The target is phosphopantetheine adenylyltransferase from Cereibacter sphaeroides.

Target sequence: MRIGLYPGTFDPLTLGHLDIIQRAMALVDRLVIGVAINRDKGPLFSLEERVRMVESECRAIAANGGEIVVHPFENLLIDCARDVGASVILRGLRAVADFEYEFQMVGMNRALDAGIETVFLMADARRQAIASKLVKEIARLGGDVSSFVTPDVGAALMAKYR

Starting binder sequence: DRAGMIVILTVNFGSVKDPAALMQLMRNLMRMIDLGEAGDEDGVRRYFASLSPRDRRAARRVFERSGASYFLRLVNEVEAAE

Folding the sequences together gives this model.
Amino acid sequence: MRIGLYPGTFDPLTLGHLDIIQRAMALVDRLVIGVAINRDKGPLFSLEERVRMVESECRAIAANGGEIVVHPFENLLIDCARDVGASVILRGLRAVADFEYEFQMVGMNRALDAGIETVFLMADARRQAIASKLVKEIARLGGDVSSFVTPDVGAALMAKYR
Amino acid sequence: DRAGMIVILTVNFGSVKDPAALMQLMRNLMRMIDLGEAGDEDGVRRYFASLSPRDRRAARRVFERSGASYFLRLVNEVEAAE
């Protein structure tokens, strides 16, 4: 059994995230979606809201085969991967700059688990990955986010900014 | 061909021998993917043509292992013209 970990804050979940999740299901038998708790970063959505959002939106993807598990975490990414038995960490390729920064700042002592691979996947160009931060800013200003999130997530965003 | 634009890079950080080369490969892939997503095929060709032979081989290997036919077509065009 190949277990993969896809980490993120998902605040909110976007169509870009769902594209990566769908592609990742072709590479693993079980996909663990790691929802970063991120208390200190003040997410717009509570942890419970983000977990529910991911579970709800991924239901159709899981119906097509494979297994999706949602796992909140606040420890180091590499330790989270060990906790869930993941041999693969999946990332969108556009996270290269973030990963480069983390690699440089955290040092090699946290990158040295030789049993874990990182797989970078490109998002679908039609759903050009937009940072959740920018989606939230568009929604805050009363803009239309329907091209970047599902209808249910869009409704939840609008409710936050009423 | 959007299907041929899927790029998969697998990294085992515990066995990386040359971190600088890895970071350059990641930057090169990201740039070519950004150009391809923008529809700028000439940009992809020019960027690939600007790479050293080592960096070309590294990027091509990733496209081959990914089955990234969109990028493979463009890089093949560059090398056929040289």
């Amino acid at each position: 059994m190949r277990i993969g970990l896809y980490p993120g804050t998902f605040d909110p979940l976007t169509l870009g995230h769902l594209d990566i999740i769908q592609r990742a299901m072709a590479l693993v038998d079980r996909l663990v979606i790691g929802v970063a708790i991120n208390r200190d970063k003040g997410p717009l959505f509570s942890l419970e809201e983000r977990v529910r959002m991911v579970e709800s939106e991924c239901r159709a993807i899981a119906a097509n085969g494979g297994e999706i598990v949602v796992h909140p975490f606040e420890n180091l990414l590499i330790d989270c991967a060990r906790d869930v038995g993941a041999s693969v960490i999946l990332r969108g390729l556009r996270a290269v700059a973030d990963f480069e920064y983390e690699f440089q700042m955290v040092g090699m002592n946290r990158a040295l688990d030789a049993g874990i691979e990182t797989v970078f996947l490109m998002a679908d160009a039609r759903r050009q990955a937009i940072a959740s931060k920018l989606v939230k800013e568009i929604a805050r200003l009363g803009g239309d986010v329907s091209s970047f999130v599902t209808p249910d997530v869009g409704a939840a965003l609008m409710a936050k900014y009423r | 061909d959007r299907a041929g634009m899927i790029v998969i890079l697998t990294v085992n950080f515990g066995s990386v021998k040359d971190p600088a080369a890895l970071m350059q490969l990641m930057r090169n892939l990201m740039r070519m993917i950004d150009l391809g997503e923008a529809g700028d095929e000439d940009g992809v060709r020019r960027y690939f043509a600007s790479l050293s032979p080592r960096d070309r081989r590294a990027a091509r290997r990733v496209f081959e292992r990914s089955g990234a036919s969109y990028f493979l077509r463009l890089v093949n065009e560059v090398e056929a013209a040289e």

All structures and binding outcomes here are computed predictions, with no experimental measurement behind them.

Trial 1. What does p.Arg2Trp/p.Met23Arg do to the starting binder, the first incumbent?

Prediction: Predicted binding is reduced. In the incumbent, loop residue Arg2 has no steady target contact, while Met23, on the first helix, rests against target Glu100. The variant cannot be placed reliably on the target, and neither substitution can be blamed alone.

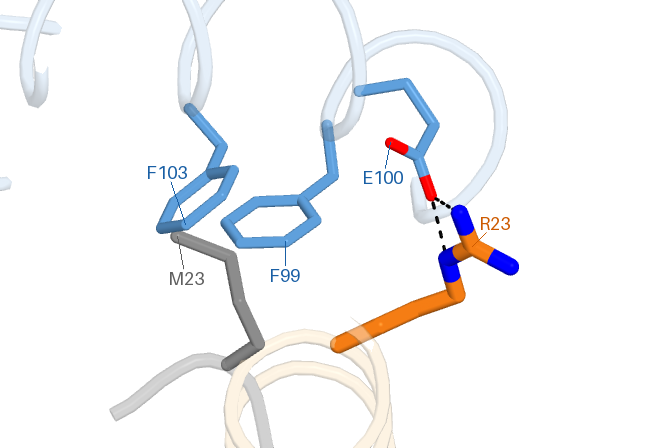
Close-up of p.Met23Arg, with the old side chain gray, the new one orange, and target Phe99, Glu100 and Phe103 blue. These views use one predicted model apiece and draw its polar contacts as dashes; the text counts only contacts that most of the models share.

Trial 2. How does p.Glu37Gln, on the first helix, compare with the incumbent?

Prediction: Predicted affinity is lower. Binder Glu37 lies against target Ala125, whereas the glutamine variant has no dependable bound structure. Glutamine is similar in size but neutral, so the negative charge may matter.

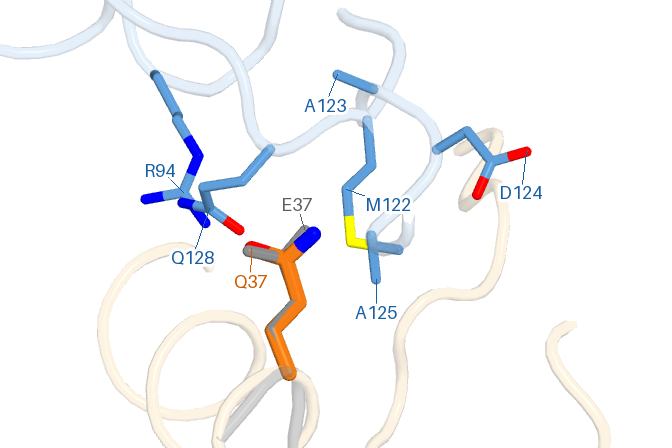
The p.Glu37Gln variant overlaid on the incumbent's pose, with target Arg94, Met122, Ala123, Asp124 and Ala125.

Trial 3. What follows from p.Ile8Val/p.Val11Glu in the binder's strand?

Prediction: The pair reduces predicted binding. Binder Ile8 touches target Leu121, and binder Val11 meets target Phe120 while forming a backbone hydrogen bond with target Thr118. The variant's contacts are uncertain. A charge beside an aromatic ring could be costly, as could the shorter side chain at position 8.

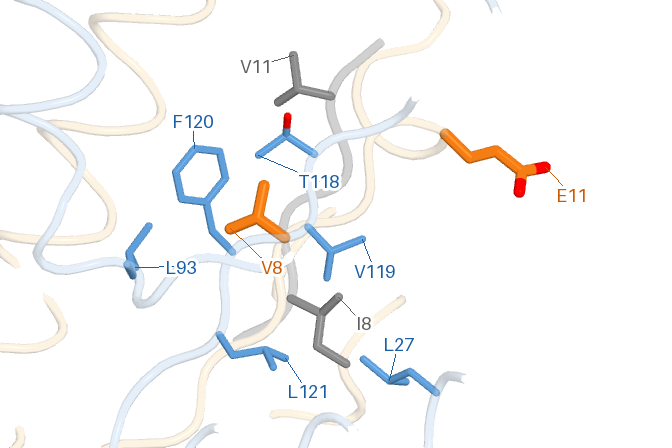
The p.Ile8Val/p.Val11Glu variant overlaid on the incumbent's pose, with target Leu27, Thr118, Phe120 and Leu121.

Trial 4. What is the effect of the loop substitution p.Phe13Pro?

Prediction: Predicted binding is essentially unchanged, and the incumbent stays. Binder Phe13 contacts target Phe103 and Thr118; proline instead meets target Leu112 and Gly115, and binder Val11 also reaches that leucine. The new contacts may offset the loss of the ring.

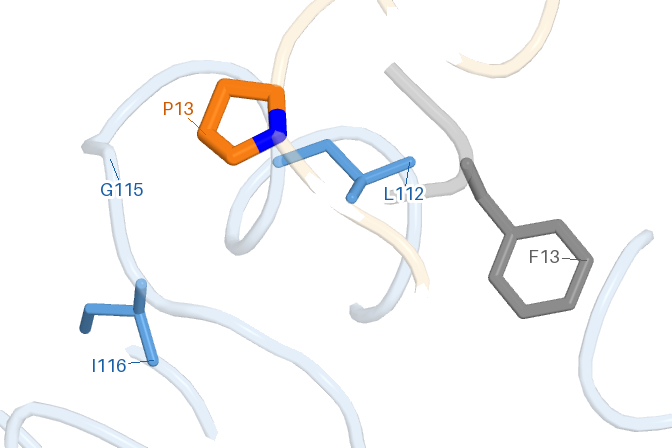
The p.Phe13Pro site with target Leu112, Gly115 and Ile116, the old binder overlaid on the new pose.

Trial 5. How does the strand respond to p.Leu9Phe?

Prediction: Predicted affinity is about the same, so binder Leu9 is retained. Both residues lie against target Phe120 and share a backbone hydrogen bond with it. That bond involves no side-chain atoms, and either hydrophobic group appears to fit.

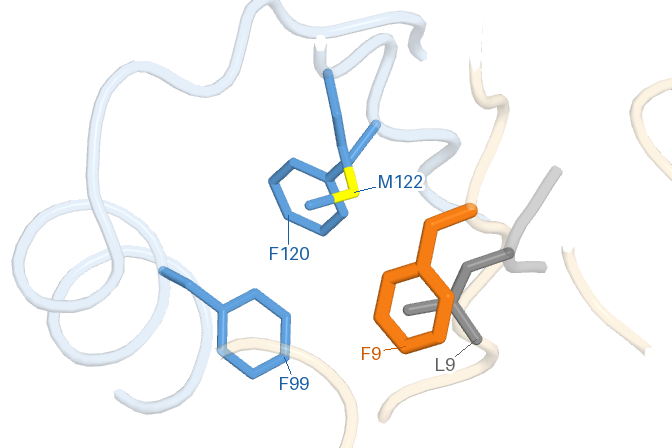
The p.Leu9Phe site with target Phe99, Phe120 and Met122.

Trial 6. What happens with p.Glu37Leu?

Prediction: Leucine lowers predicted affinity. The incumbent's Glu37 touches target Ala125, but no trustworthy placement emerges for the variant. Like glutamine, leucine removes the carboxylate, suggesting that simple packing is not this position's whole job.

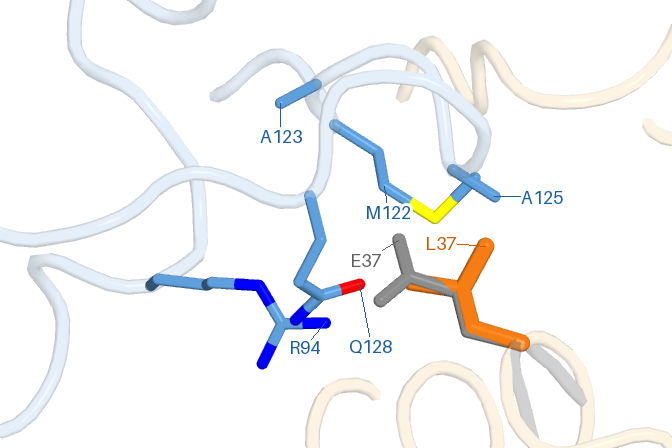
The p.Glu37Leu variant overlaid on the incumbent's pose, with target Arg94, Met122, Ala123 and Ala125.

Trial 7. How does the combination p.Asn28Asp/p.Glu37Leu fare?

Prediction: Again, predicted binding is reduced. Binder Asn28, on the first helix, makes no lasting target contact, and what becomes of binder position 37's contact with target Ala125 is uncertain. The leucine substitution is unfavorable alone and could account for the result.

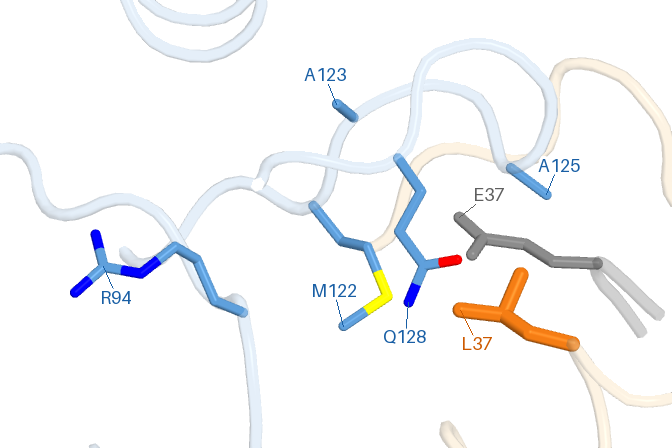
The p.Glu37Leu site with target Arg94, Met122, Ala123, Ala125 and Gln128.

Trial 8. What comes of p.Gly14Tyr/p.Met23Tyr?

Prediction: The variant has lower predicted affinity. Binder Gly14, in a loop, only grazes target Ala111, and binder Met23 leans on target Glu100. Either bulky ring might crowd the interface, but without a reliable model of the variant complex the cause remains open.

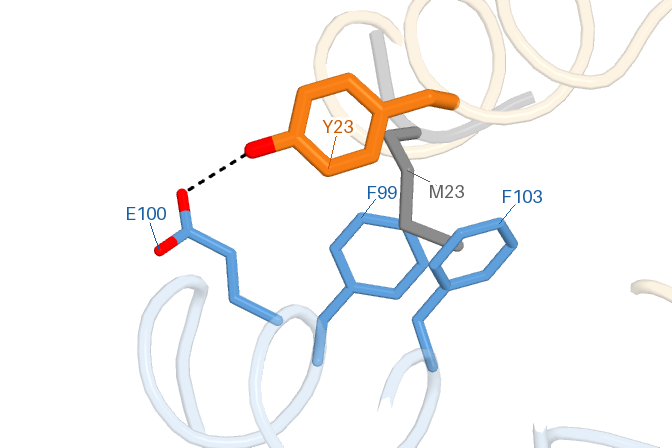
The p.Met23Tyr site with target Phe99, Glu100 and Phe103.

Trial 9. Where does the strand substitution p.Val7Ile rank?

Prediction: It leaves predicted binding about level and is not carried forward. Binder Val7 brushes target Phe120, Leu121 and Met122, while isoleucine forms a backbone hydrogen bond with that methionine. An extra modelled bond evidently need not make a better design.

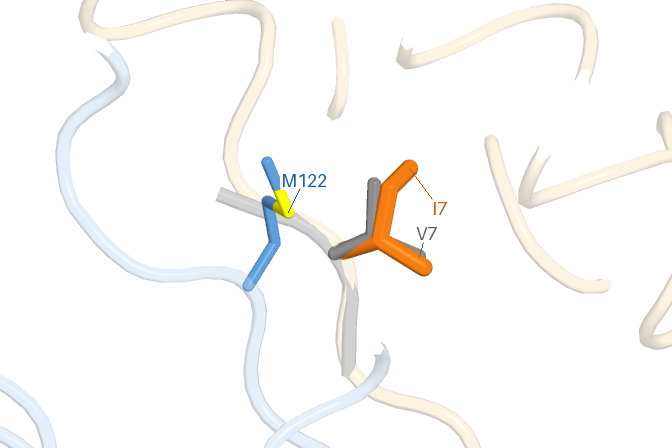
The p.Val7Ile site with target Met122.

Trial 10. What does p.Gly14Ala/p.Ile33Val do?

Prediction: Predicted binding is improved, and this variant becomes the incumbent. Binder Ala14 rests on target Ala114, where glycine only skimmed target Ala111. On the first helix, Ile33 pressed against target Met122, whereas valine lightly touches target Met122 and Ala123. Binder Ile8 gains contact with target Leu27, and binder Leu9 loses its packing against target Phe120. Alanine may steady the loop, or valine may let the helix settle differently; this trial cannot separate them.

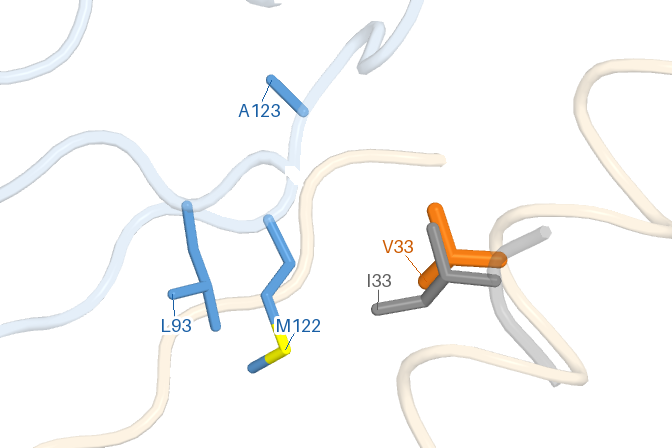
The p.Ile33Val site with target Leu93, Met122 and Ala123.

Trial 11. How does p.Glu37Leu behave in this incumbent?

Prediction: Predicted affinity is far lower. Here binder Glu37 sits against target Asp124 and hydrogen-bonds to its backbone, despite their like charges. The variant finds no convincing bound position. A leucine side chain cannot make that bond, which may contribute to the large drop.

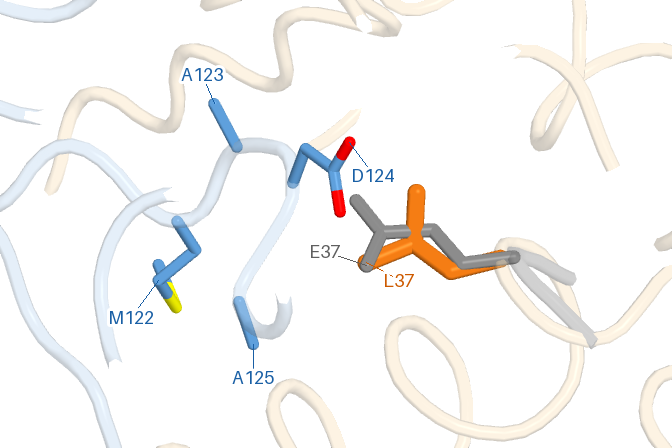
The p.Glu37Leu variant overlaid on the incumbent's pose, with target Met122, Ala123, Asp124 and Ala125.

Trial 12. What is the outcome of p.Leu9Arg?

Prediction: Predicted binding is greatly reduced. Binder Leu9 pairs its backbone with target Phe120, while the arginine variant cannot be positioned with confidence. Since phenylalanine was tolerated in the starting design, the likely problem is a charge in hydrophobic surroundings more than size alone.

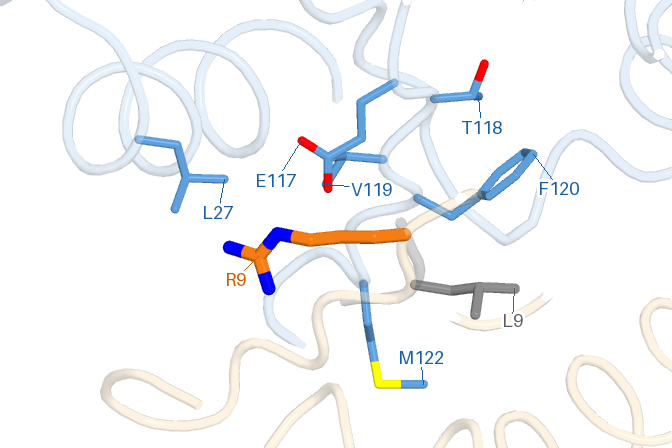
The p.Leu9Arg site with target Leu27, Glu117, Thr118, Val119, Phe120 and Met122.

Trial 13. How does p.Ile6Asp, in the loop before the strand, compare?

Prediction: Predicted affinity is higher, and the substitution joins the incumbent. Isoleucine merely lies against target Arg23, whereas aspartate forms a salt bridge with it. That attraction apparently outweighs any repulsion from nearby target Asp124.

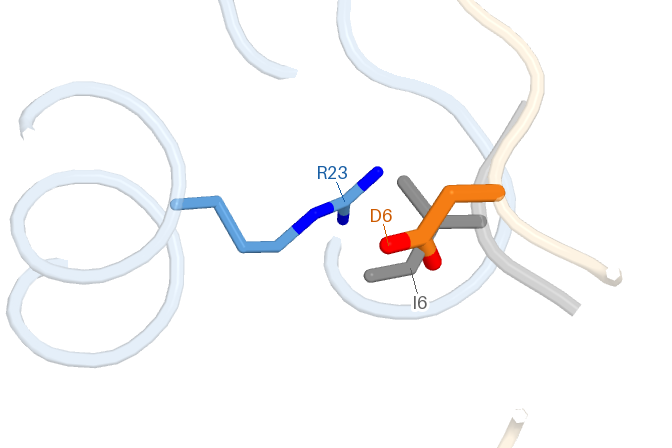
The p.Ile6Asp site with target Arg23.

Trial 14. What results from p.Val33His on the first helix?

Prediction: Histidine improves predicted binding and is carried forward. Valine contacts target Ala123; histidine hydrogen-bonds to target Arg94 and lies against target Met122, so its polar ring seems to suit both neighbors. Elsewhere, binder Asp34 gains a salt bridge with target Arg94, and binder Leu9 and Met26 gain packing against target Phe120. Binder Val7 loses a backbone hydrogen bond to target Met122, binder Met26 leaves that same residue, and binder Leu22 leaves target Phe99. The benefit may partly reflect this wider shift.

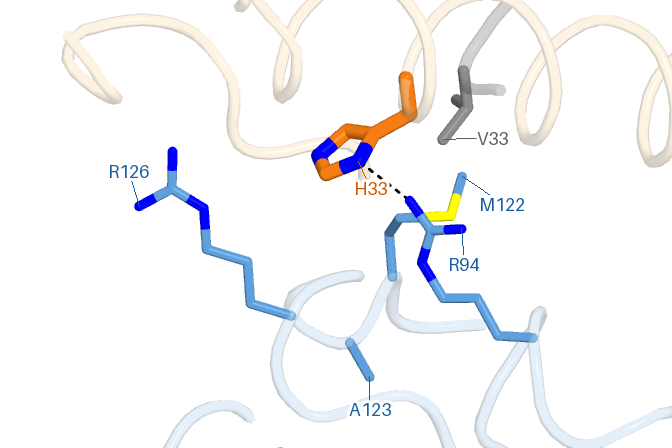
The p.Val33His site with target Arg94, Met122, Ala123 and Arg126.

Trial 15. What does the loop substitution p.Ala14Gly do?

Prediction: Predicted binding is practically unchanged, so the incumbent keeps Ala14. Alanine now only brushes target Leu112, and glycine has no steady partner. The methyl group appears to add little here, though that does not settle its role in trial 10.

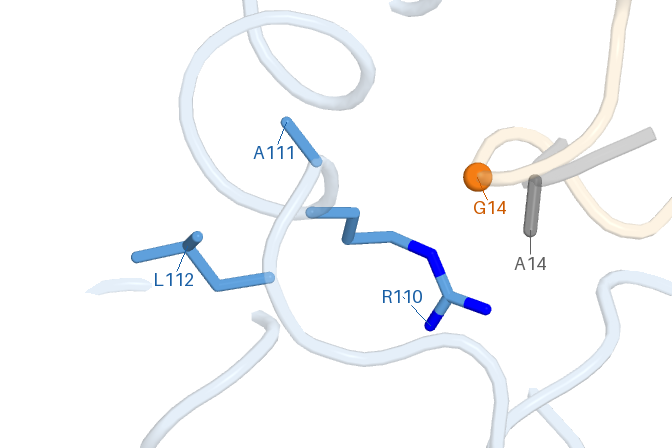
The p.Ala14Gly site with target Arg110, Ala111 and Leu112.

The best design overall comes from trial 14. It differs from the start by p.Ile6Asp/p.Gly14Ala/p.Ile33His, with much improved predicted binding and a confidently modelled interface.

Final binder sequence: DRAGMDVILTVNFASVKDPAALMQLMRNLMRMHDLGEAGDEDGVRRYFASLSPRDRRAARRVFERSGASYFLRLVNEVEAAE

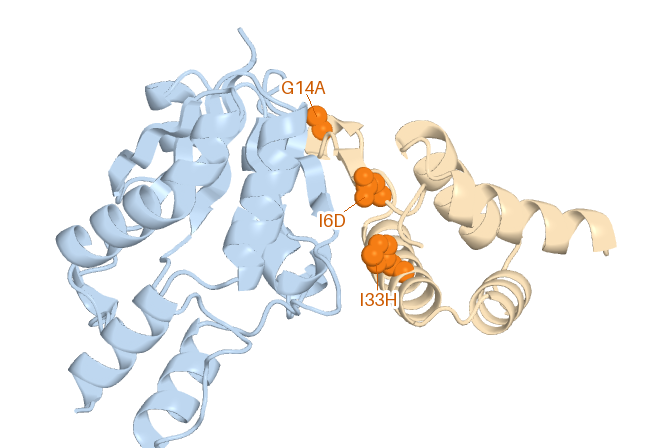
The whole final complex, with the target pale blue, the binder pale orange and the side chains that differ from the start as orange spheres.

Against this target, the predictions favor a binder strand paired with the target's strand, backed by a hydrophobic helix face. Binder Leu9 and Val11 make backbone hydrogen bonds to target Phe120 and Thr118 respectively, and both pack against the phenylalanine, while binder Val7 and Ile8 cover target Met122 and Leu121. Nonpolar side chains appear to suit this stretch. On the helix, binder Met23, Met26 and Met30 gather around target Phe99, and binder Pro19 and Leu22 meet target Phe103, although none of these is tested alone.

Around that core, the predictions favor matched polar groups: aspartate at binder position 6 for target Arg23, and histidine at 33 to hydrogen-bond with target Arg94 while touching target Met122. Binder Asp34 and Glu37 both form salt bridges with target Arg94 in the final model. Binder positions 7, 13 and 14 tolerate the single substitutions tried.

The clearest things to avoid are arginine at binder position 9 and replacing the acid at 37 with a neutral side chain. Glutamate at 11 and arginine or tyrosine at 23 also accompany lower predicted affinity, but each is tried only alongside another substitution, so the case against them is less certain.